# Mutating an antibody Fv against a bacterial DUF5679 protein

The surface that this antibody covered on its target, a bacterial DUF5679 domain-containing protein, combined cysteine- and glycine-bearing loops, strands carrying arginines, and a patch of aromatic side chains. Each structure and binding outcome described here was computed, and none was measured.

Target sequence: MIKKILAPVQAWILLQGKCVGCGRNLSGAKKVEISGSLQKVICRCSRIYVFDKRRGRYHRATFEEAGYGKN

Starting Fv: VH: QVQLVQSGAEVKETGESLNISCKVSGNSKTVNIISWVRQMPGNGLEWMGRININILYINYRPSFQGHVTISADKSTSTAYLQWRSLKASDTAMYYCARLDVEFEDDPEIRIGFDIWGQGTMVTVSS VL: EIVMTQSPLTLPVTPGAPASISCRSSQSLLNSDGKNALDWYLQKPGQSPQLLIYLASKRASGVPDRFSGSGSGTDFTLKISRVEAEDVGVYYCMQHRSLADFGQGTRLEIK

Backbone model:
């Protein structure tokens, strides 16, 4: 229930290029190239996102995109 | 059950090197973010730094950066705390602790240090 | 770095009486997700610390309901409704919004 109420706000925060957890700007975060248009973006708080350079947008990294699913 | 198993107590002299370890034991498939926490004799807890073992991303408290090295071995799920040259003031109990993370949530929920190692006592004599 | 200030530093309590411990942070611990990155830990004599309360107010697994946490932003409280002998130890608050910082600790003692 509470997660559904917070999801639109979190989506808005991420659209502004900010970490939905700690609120830091993701533009200054550590970046690791994944593929031609995609970057893994690691917030200082250790939360992980993907930046799509073609769309100019962030999304939350999936378990696999973060590198946790190799096992 | 997931456990953090630390290496045994150490008695060292000033100037010696030291590497202590913290192994994530058990069937863990979750994110492993391991912090090192110092407790000097008679004192409180001090967070020193952390490593995300899965991606080898390290953060130090600035006062500890350059004084210790945090590292990990991904294949053994083991974190390390290392000194190149010990000082008497390094005498302390050292804990490792895992930050519990529920990755399914958006954003991920951080539950705090839900699992602690048993501690490694390090005694440094001059 | 966020300064975490606990009070009192020593808390003598009669068995069965309530206890209250304050923790204040130099910066807000309220994250963008609406949650406070504030935990409470108990270190019993000779033991590793153990988690009591996370997200300011949620009890960790196995923690008795006589323990409760409250507060938001910069001002947080741990309460024990009826102190028992097994509650002796040092209580720490810890922030994990920005890296991590512990409070100085509050030593709870039975009178």
């Amino acid at each position: 229930m509470i997660k559904k109420i917070l999801a639109p706000v979190q989506a808005w925060i991420l659209l502004q290029g900010k970490c939905v957890g700690c609120g830091r700007n993701l533009s200054g975060a550590k970046k690791v190239e994944i593929s031609g248009s995609l970057q893994k973006v690691i917030c200082r708080c250790s939360r992980i996102y993907v930046f799509d350079k073609r769309r100019g947008r962030y999304h939350r990294a999936t378990f696999e995109e973060a590198g946790y699913g190799k096992n | 059950q997931v456990q953090l198993v630390q290496s045994g107590a150490e008695v060292k002299e000033t100037g010696e090197s030291l590497n202590i370890s913290c192994k994530v034991s058990g069937n863990s498939k979750t994110v492993n973010i391991i912090s090192w926490v110092r407790q000097m004799p008679g004192n409180g807890l001090e967070w020193m730094g952390r490593i995300n073992i899965n991606i080898l991303y390290i953060n130090y408290r600035p006062s500890f950066q350059g004084h210790v090295t945090i590292s990990a071995d991904k294949s053994t799920s083991t974190a390390y705390l290392q000194w190149r040259s010990l000082k008497a003031s390094d005498t302390a109990m050292y804990y490792c602790a895992r930050l519990d993370v529920e990755f399914e949530d958006d954003p991920e929920i951080r539950i705090g240090f839900d699992i602690w190692g048993q501690g490694t006592m390090v005694t440094v004599s001059s | 770095e966020i300064v975490m200030t606990q009070s009192p530093l020593t808390l003598p309590v009669t068995p069965g009486a309530p206890a209250s411990i304050s923790c204040r942070s130099s910066q807000s611990l309220l994250n963008s997700d609406g949650k406070n990155a504030l935990d409470w830990y108990l270190q019993k004599p000779g033991q590793s610390p153990q988690l009591l309360i996370y997200l300011a107010s949620k009890r960790a697994s196995g923690v008795p309901d006589r323990f409760s946490g409250s507060g938001s932003g910069t001002d947080f409280t741990l309460k024990i409704s009826r102190v028992e002998a097994e509650d002796v130890g040092v209580y720490y608050c810890m922030q994990h919004r920005s890296l991590a910082d512990f409070g100085q600790g509050t030593r709870l003692e039975i009178k």

Antibody residues are marked HC (heavy chain) or LC (light chain), and unmarked residues belong to the target. Numbering runs sequentially along each chain shown.

## Round 1: HC Arg110Lys

HC Arg110Lys, in CDR-H3, gave a predicted loss against the starting design. The arginine had hydrogen-bonded to the backbone of Cys45 and rested against Arg47, despite their shared charge. With lysine, the antibody could not be placed reliably on the target. Lysine keeps the charge but lacks the flat guanidinium group, so positive charge alone was probably not what this position supplied.

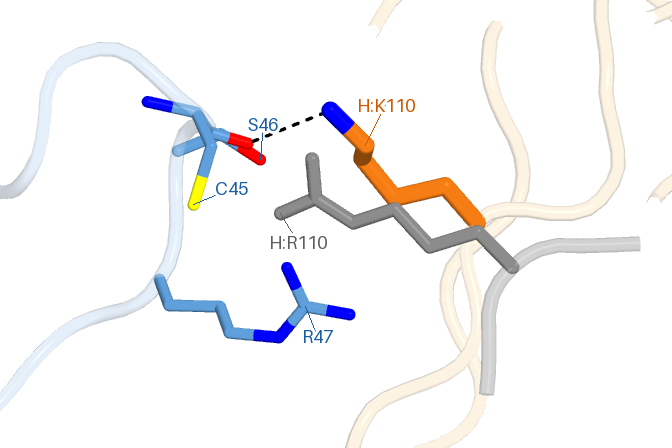
HC Arg110Lys is shown with the old side chain in gray, the new one in orange and target Cys45, Ser46 and Arg47 in blue. Here and below, any dashes link polar atoms that lie close in one sampled model; the discussion ignores those that don't recur across predictions.

## Round 2: HC Phe103Val

A predicted loss followed HC Phe103Val, also in CDR-H3. The phenylalanine had lain against Thr62, Phe63 and Tyr68 while its backbone hydrogen-bonded to Arg60. The variant yielded no dependable complex, but a short, branched valine plausibly could not span the aromatic patch as the ring had.

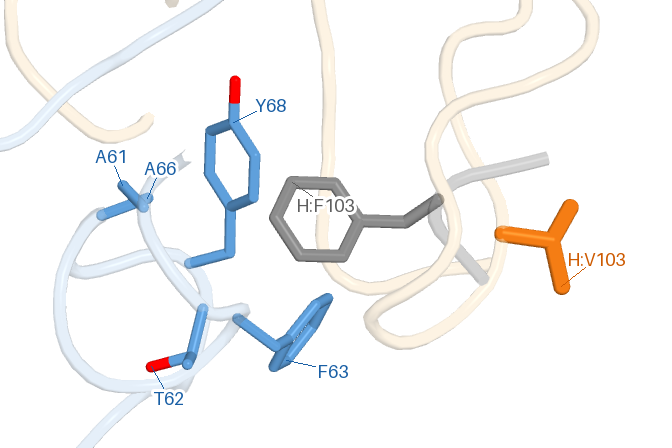
HC Phe103Val appears beside target Thr62, Phe63, Ala66 and Tyr68.

## Round 3: LC His96Phe

In CDR-L3, LC His96Phe brought a predicted loss. The histidine had made no consistent contact with the target, and the variant's placement was uncertain, so the contacts did not explain the result. The starting design remained the running best.

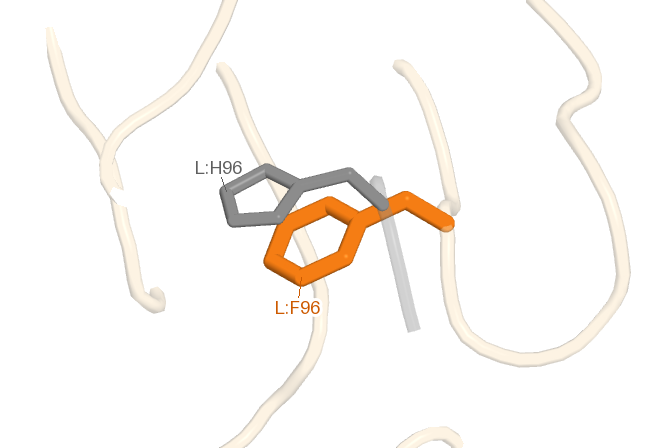
LC His96Phe is shown with no target residue near enough to draw.

## Round 4: LC Asn31Glu

LC Asn31Glu, in CDR-L1, produced a predicted gain. Where the asparagine had touched Gly21, the longer glutamate reached Cys22 as well. LC Asp33 also gained a backbone-to-backbone hydrogen bond with Gly21, and the backbone of LC Arg97 bonded to Arg24. The light chain seemed to sit more snugly on this loop, and an acid may have suited the arginine-rich surroundings, although it formed no salt bridge. The mutation was carried forward.

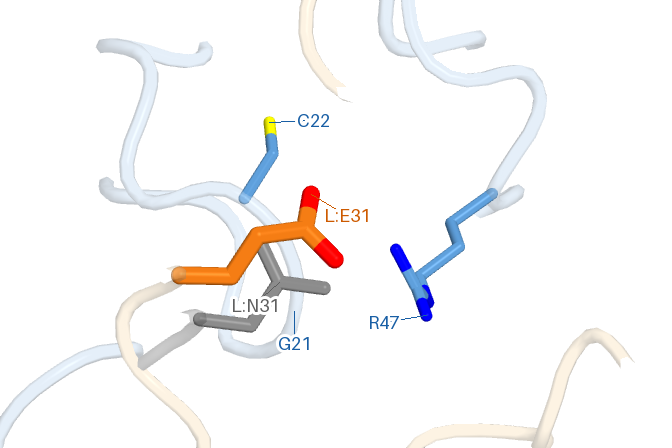
LC Asn31Glu is drawn with target Gly21, Cys22 and Arg47.

## Round 5: HC Arg110Phe/LC Ser98Asp

Together, HC Arg110Phe/LC Ser98Asp made a predicted gain and became part of the running best. The phenylalanine gave up the hydrogen bond to Cys45 but lay along Cys45, Ser46 and Arg47, and no longer set a positive charge beside Arg47. In CDR-L3, the serine's hydrogen bond to Arg24 gave way to salt bridges from aspartate to Arg24 and Arg44. LC Glu31 lost touch with Gly21. Both mutations plausibly improved the charge match, and neither could be credited alone.

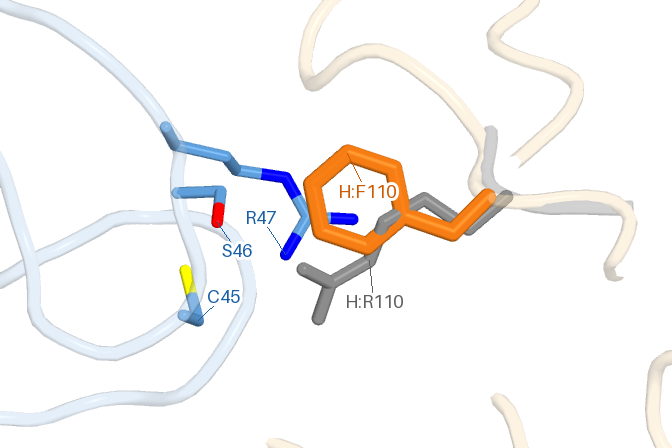
HC Arg110Phe is shown next to target Cys45, Ser46 and Arg47.

## Round 6: HC Arg50Gln/LC Glu31Met

HC Arg50Gln/LC Glu31Met resulted in a predicted loss and was dropped. In CDR-H2, the arginine had hydrogen-bonded to the backbone of Arg44, whereas glutamine bonded to Ser46. The methionine lost the glutamate's contact with Cys22 and only grazed Val20, Gly21 and Arg47. The antibody shifted, and the backbones of HC Phe103 and HC Asp105 let go of Arg60. New contacts with Arg44 and Arg60 from other heavy-chain residues apparently did not compensate.

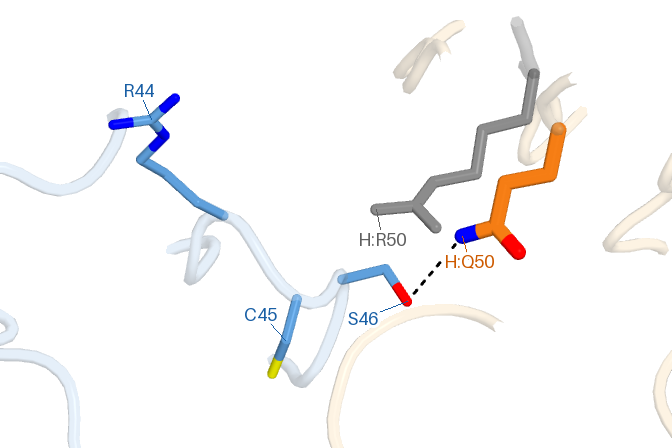
HC Arg50Gln appears with target Arg44, Cys45 and Ser46.

## Round 7: HC Pro107Asn/LC Asp33Ile

With HC Pro107Asn/LC Asp33Ile, the predicted loss was large. The CDR-H3 proline had nestled against Val20 and Gly21, but asparagine leaned on Arg60 instead. In CDR-L1, isoleucine lost the aspartate's backbone hydrogen bond with Gly21 and merely brushed Leu6, Val20 and Arg47. HC Phe103 also parted from Arg60 and Thr62. Loosening both chains from Gly21 probably outweighed additions such as a salt bridge from LC Glu31 to Arg47.

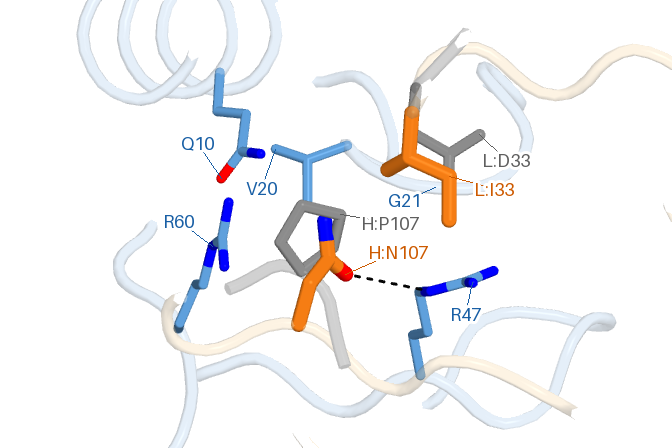
HC Pro107Asn/LC Asp33Ile is shown among target Gln10, Val20, Gly21, Arg47 and Arg60.

## Round 8: HC Asp105Gly

HC Asp105Gly, in CDR-H3, led to a predicted loss. The aspartate's backbone had hydrogen-bonded to Arg60. Glycine kept no lasting contact, and HC Phe103 stopped resting against that arginine. Glycine can make the same backbone bond in principle, so its flexibility may have unsettled the loop.

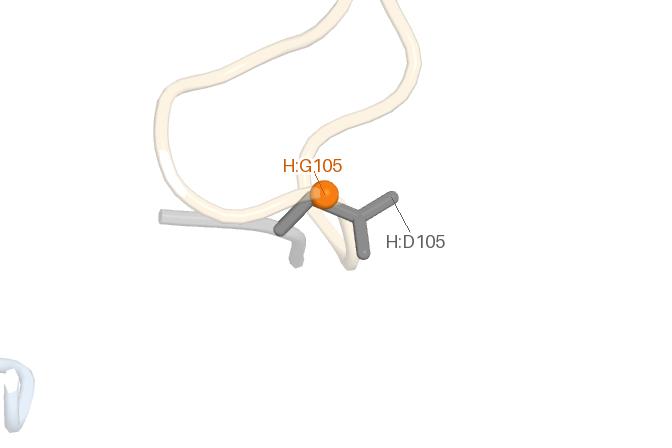
HC Asp105Gly is drawn without target residues, none being close enough.

## Round 9: HC Lys29Gln/Arg50Phe

A large predicted loss came with HC Lys29Gln/Arg50Phe. The CDR-H1 lysine had touched Lys70 and hydrogen-bonded to Asn71, while the arginine had bonded to the Arg44 backbone. In the variant the antibody moved, with the glutamine's backbone bonding to Trp12 and the phenylalanine lying against Arg54, Arg55 and Gly56. HC Ile55 left Ile42, and HC Phe103 left Arg60. Both replacements of HC Arg50 thus coincided with a shift, suggesting an anchoring role, though neither was tested alone.

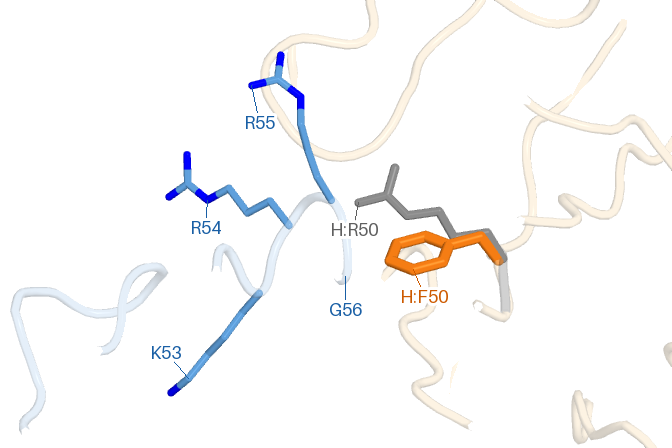
HC Arg50Phe is shown near target Lys53, Arg54, Arg55 and Gly56, with the old binder laid onto the new pose.

## Round 10: HC Ile55Val/Phe103Ser

HC Ile55Val/Phe103Ser gave a large predicted loss. In CDR-H2, valine preserved the isoleucine's contact with Ile42. Serine, however, retained none of the phenylalanine's contacts with Arg60, Thr62, Phe63 and Tyr68. HC Pro107 also came away from Val20 and Gly21, and HC Phe110 from Cys45, although CDR-H1 and CDR-H2 picked up contacts. In light of round 2, the missing ring was the likelier cause.

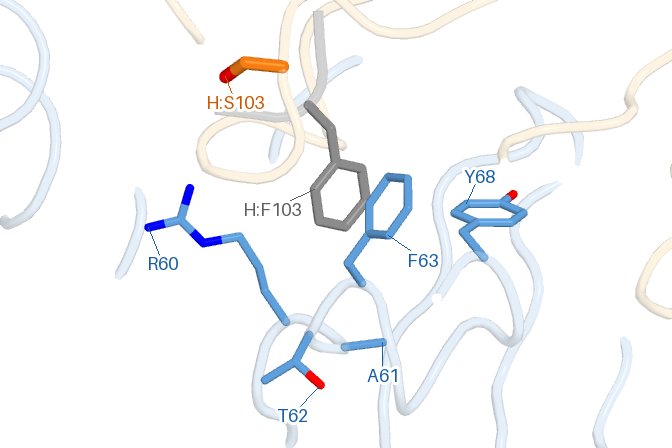
HC Phe103Ser appears beside target Arg60, Thr62, Phe63 and Tyr68.

## Round 11: HC Pro107Asp

On its own, HC Pro107Asp caused a large predicted loss. The aspartate formed a salt bridge with Arg60 but abandoned the proline's place against Val20 and Gly21, and HC Phe103 lost Arg60 and Thr62. This echoed the asparagine in round 7. Proline's rigid, nonpolar ring probably both fitted the target and shaped CDR-H3, roles that a salt bridge could not replace. The round 5 design was still the running best.

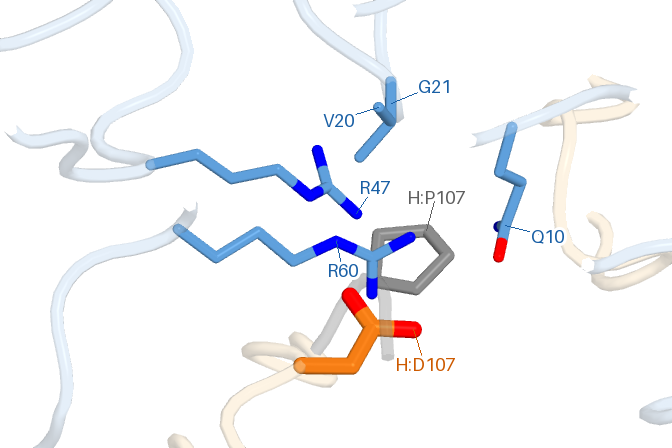
HC Pro107Asp is drawn with target Gln10, Val20, Gly21, Arg47 and Arg60.

## Round 12: HC Leu56Asn/LC Ser32Val

HC Leu56Asn/LC Ser32Val brought a predicted gain, and both mutations were kept. In CDR-H2, the leucine had had no regular partner, and asparagine only skimmed Lys30. In CDR-L1, valine gave up the serine's hydrogen bond to the Gly23 backbone, retained the backbone bond with Gly21, and settled against Ile13, Gly21, Cys22 and Gly23. LC Glu31 regained Gly21, while LC Asp33 lost its hydrogen bond there. The valine's nonpolar packing was the more plausible source of the gain, but it was not tested separately.

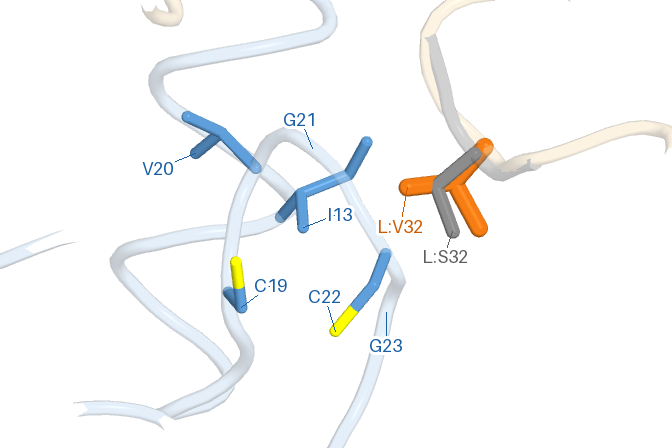
LC Ser32Val is shown with target Ile13 and the stretch from Cys19 to Gly23.

## Round 13: HC Asp106Pro/LC Glu31Arg

Against the new running best, HC Asp106Pro/LC Glu31Arg showed a large predicted loss. The CDR-H3 aspartate had made a salt bridge with Arg60 and a backbone hydrogen bond to Gln10, while the glutamate had touched Gly21 and Cys22. No trustworthy arrangement emerged for the variant. Removing acids and adding an arginine likely suited this basic surface poorly, and proline may also have distorted the loop.

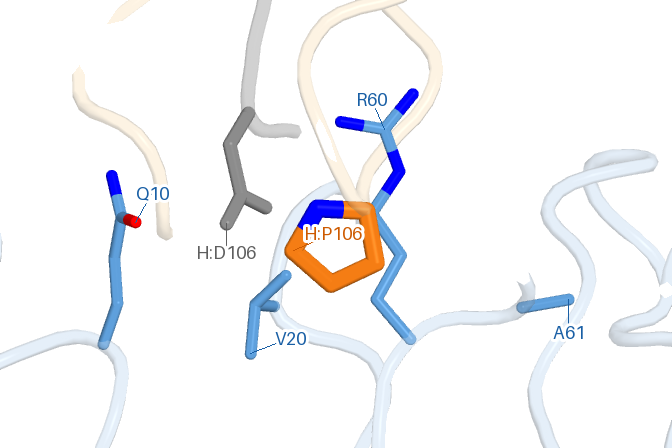
HC Asp106Pro is shown near target Gln10, Val20, Arg60 and Ala61, with the variant laid onto the earlier design's pose.

## Round 14: HC Phe103Leu/Asp105Phe

For HC Phe103Leu/Asp105Phe, the outcome was a large predicted loss. Leucine touched only Phe63, whereas the ring had also covered Arg60, Thr62, Ala66 and Tyr68. The new HC Phe105 found no stable partner. Both positions lost their backbone bonds to Arg60, and HC Glu108 lost its salt bridge with Arg47. Hydrophobicity alone seemed insufficient at HC position 103, although the accompanying mutation may have shared the blame.

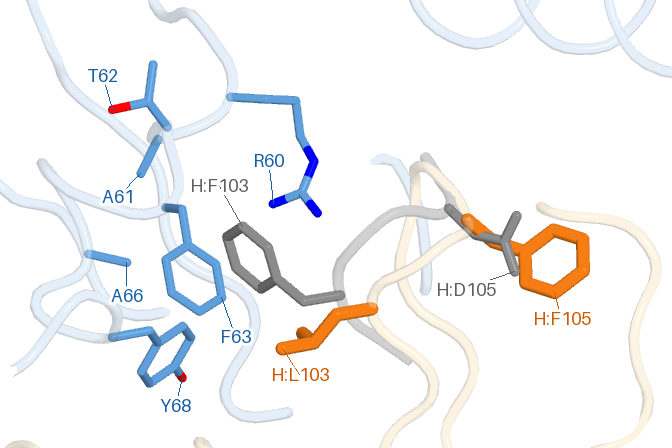
HC Phe103Leu/Asp105Phe appears with target Arg60, Thr62, Phe63, Ala66 and Tyr68.

## Round 15: LC Asp33Asn/Asp98Leu

LC Asp33Asn/Asp98Leu ended in a large predicted loss. The asparagine left Gly21 and made only glancing contact with Leu6 and Val20. Leucine lay against Arg24 but could not reproduce the salt bridges to Arg24 and Arg44. Despite new polar contacts elsewhere, HC Phe103 slipped from Arg60 and HC Pro107 from Gly21. One or both acids may therefore have helped to position the heavy chain too.

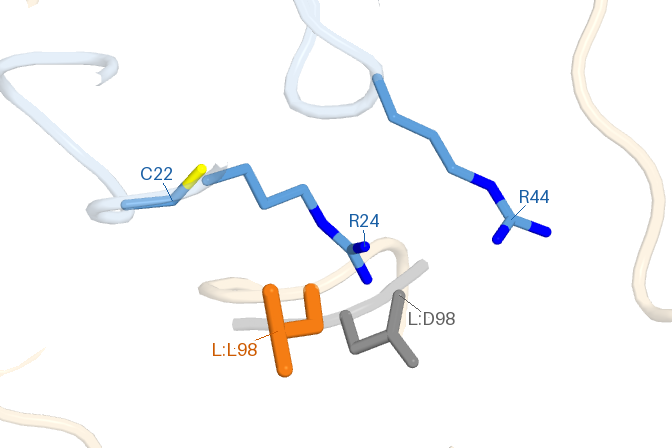
LC Asp98Leu is drawn beside target Cys22, Arg24 and Arg44.

## Round 16: HC Phe110Glu/LC Leu99Asp

A large predicted loss accompanied HC Phe110Glu/LC Leu99Asp. The phenylalanine had covered Cys45, Ser46 and Arg47, and the CDR-L3 leucine had rested on Arg44. The variant's position was too uncertain for its contacts to be read. Arginines offer flat and aliphatic surfaces as well as charge, so one or both sites probably needed packing more than an acid.

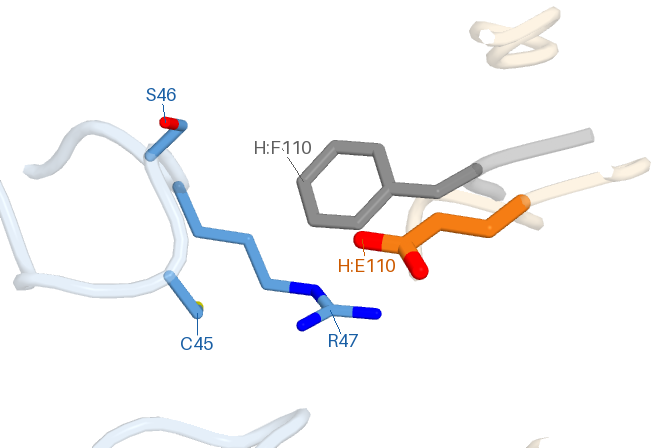
HC Phe110Glu is shown with target Cys45, Ser46 and Arg47.

## The overall best design

The round 12 design was the best overall, carrying HC Leu56Asn/Arg110Phe and LC Asn31Glu/Ser32Val/Ser98Asp. It represented a large predicted gain over the start, with an interface modelled at moderate confidence.

Final Fv: VH: QVQLVQSGAEVKETGESLNISCKVSGNSKTVNIISWVRQMPGNGLEWMGRINININYINYRPSFQGHVTISADKSTSTAYLQWRSLKASDTAMYYCARLDVEFEDDPEIFIGFDIWGQGTMVTVSS VL: EIVMTQSPLTLPVTPGAPASISCRSSQSLLEVDGKNALDWYLQKPGQSPQLLIYLASKRASGVPDRFSGSGSGTDFTLKISRVEAEDVGVYYCMQHRDLADFGQGTRLEIK

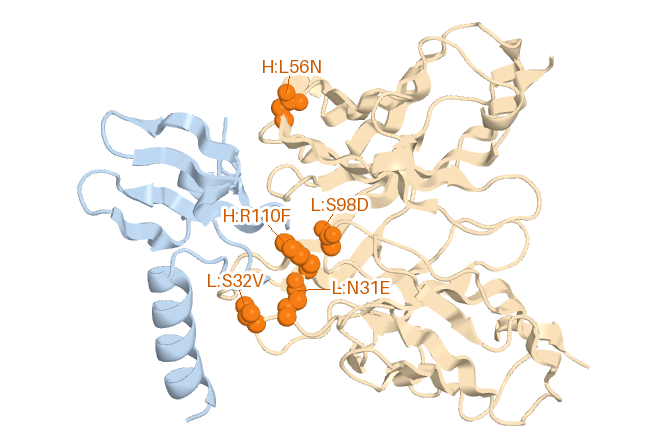
The whole final complex is shown with the target in pale blue, the binder in pale orange and side chains that differ from the start as orange spheres.

## What this target wants from a binder

The predictions favored a CDR-H3 with an aromatic ring at HC 103 against Phe63 and Tyr68, and a proline at HC 107 against Val20 and Gly21. Around them, HC Asp105 held Arg60 through its backbone, HC Asp106 paired with Arg60, and HC Glu108 paired with Arg47 and Arg60. An uncharged ring at HC 110 appeared to suit Arg47, while HC Arg50 seemed to anchor CDR-H2 on the Arg44 backbone.

On the light chain, they favored glutamate at LC 31 and a small nonpolar residue at LC 32 along the Gly21 loop, with an acid at LC 98 between Arg24 and Arg44. The evidence for LC 32, LC 98, HC 50 and the ring at HC 110 came only from paired mutations.

They argued against shrinking HC Phe103, putting polar residues in place of HC Pro107, loosening CDR-H3 with glycine, or removing well-placed acids. Adding acids indiscriminately also fared badly: on this basic surface, negative charge appeared to help only where the existing nonpolar packing was preserved.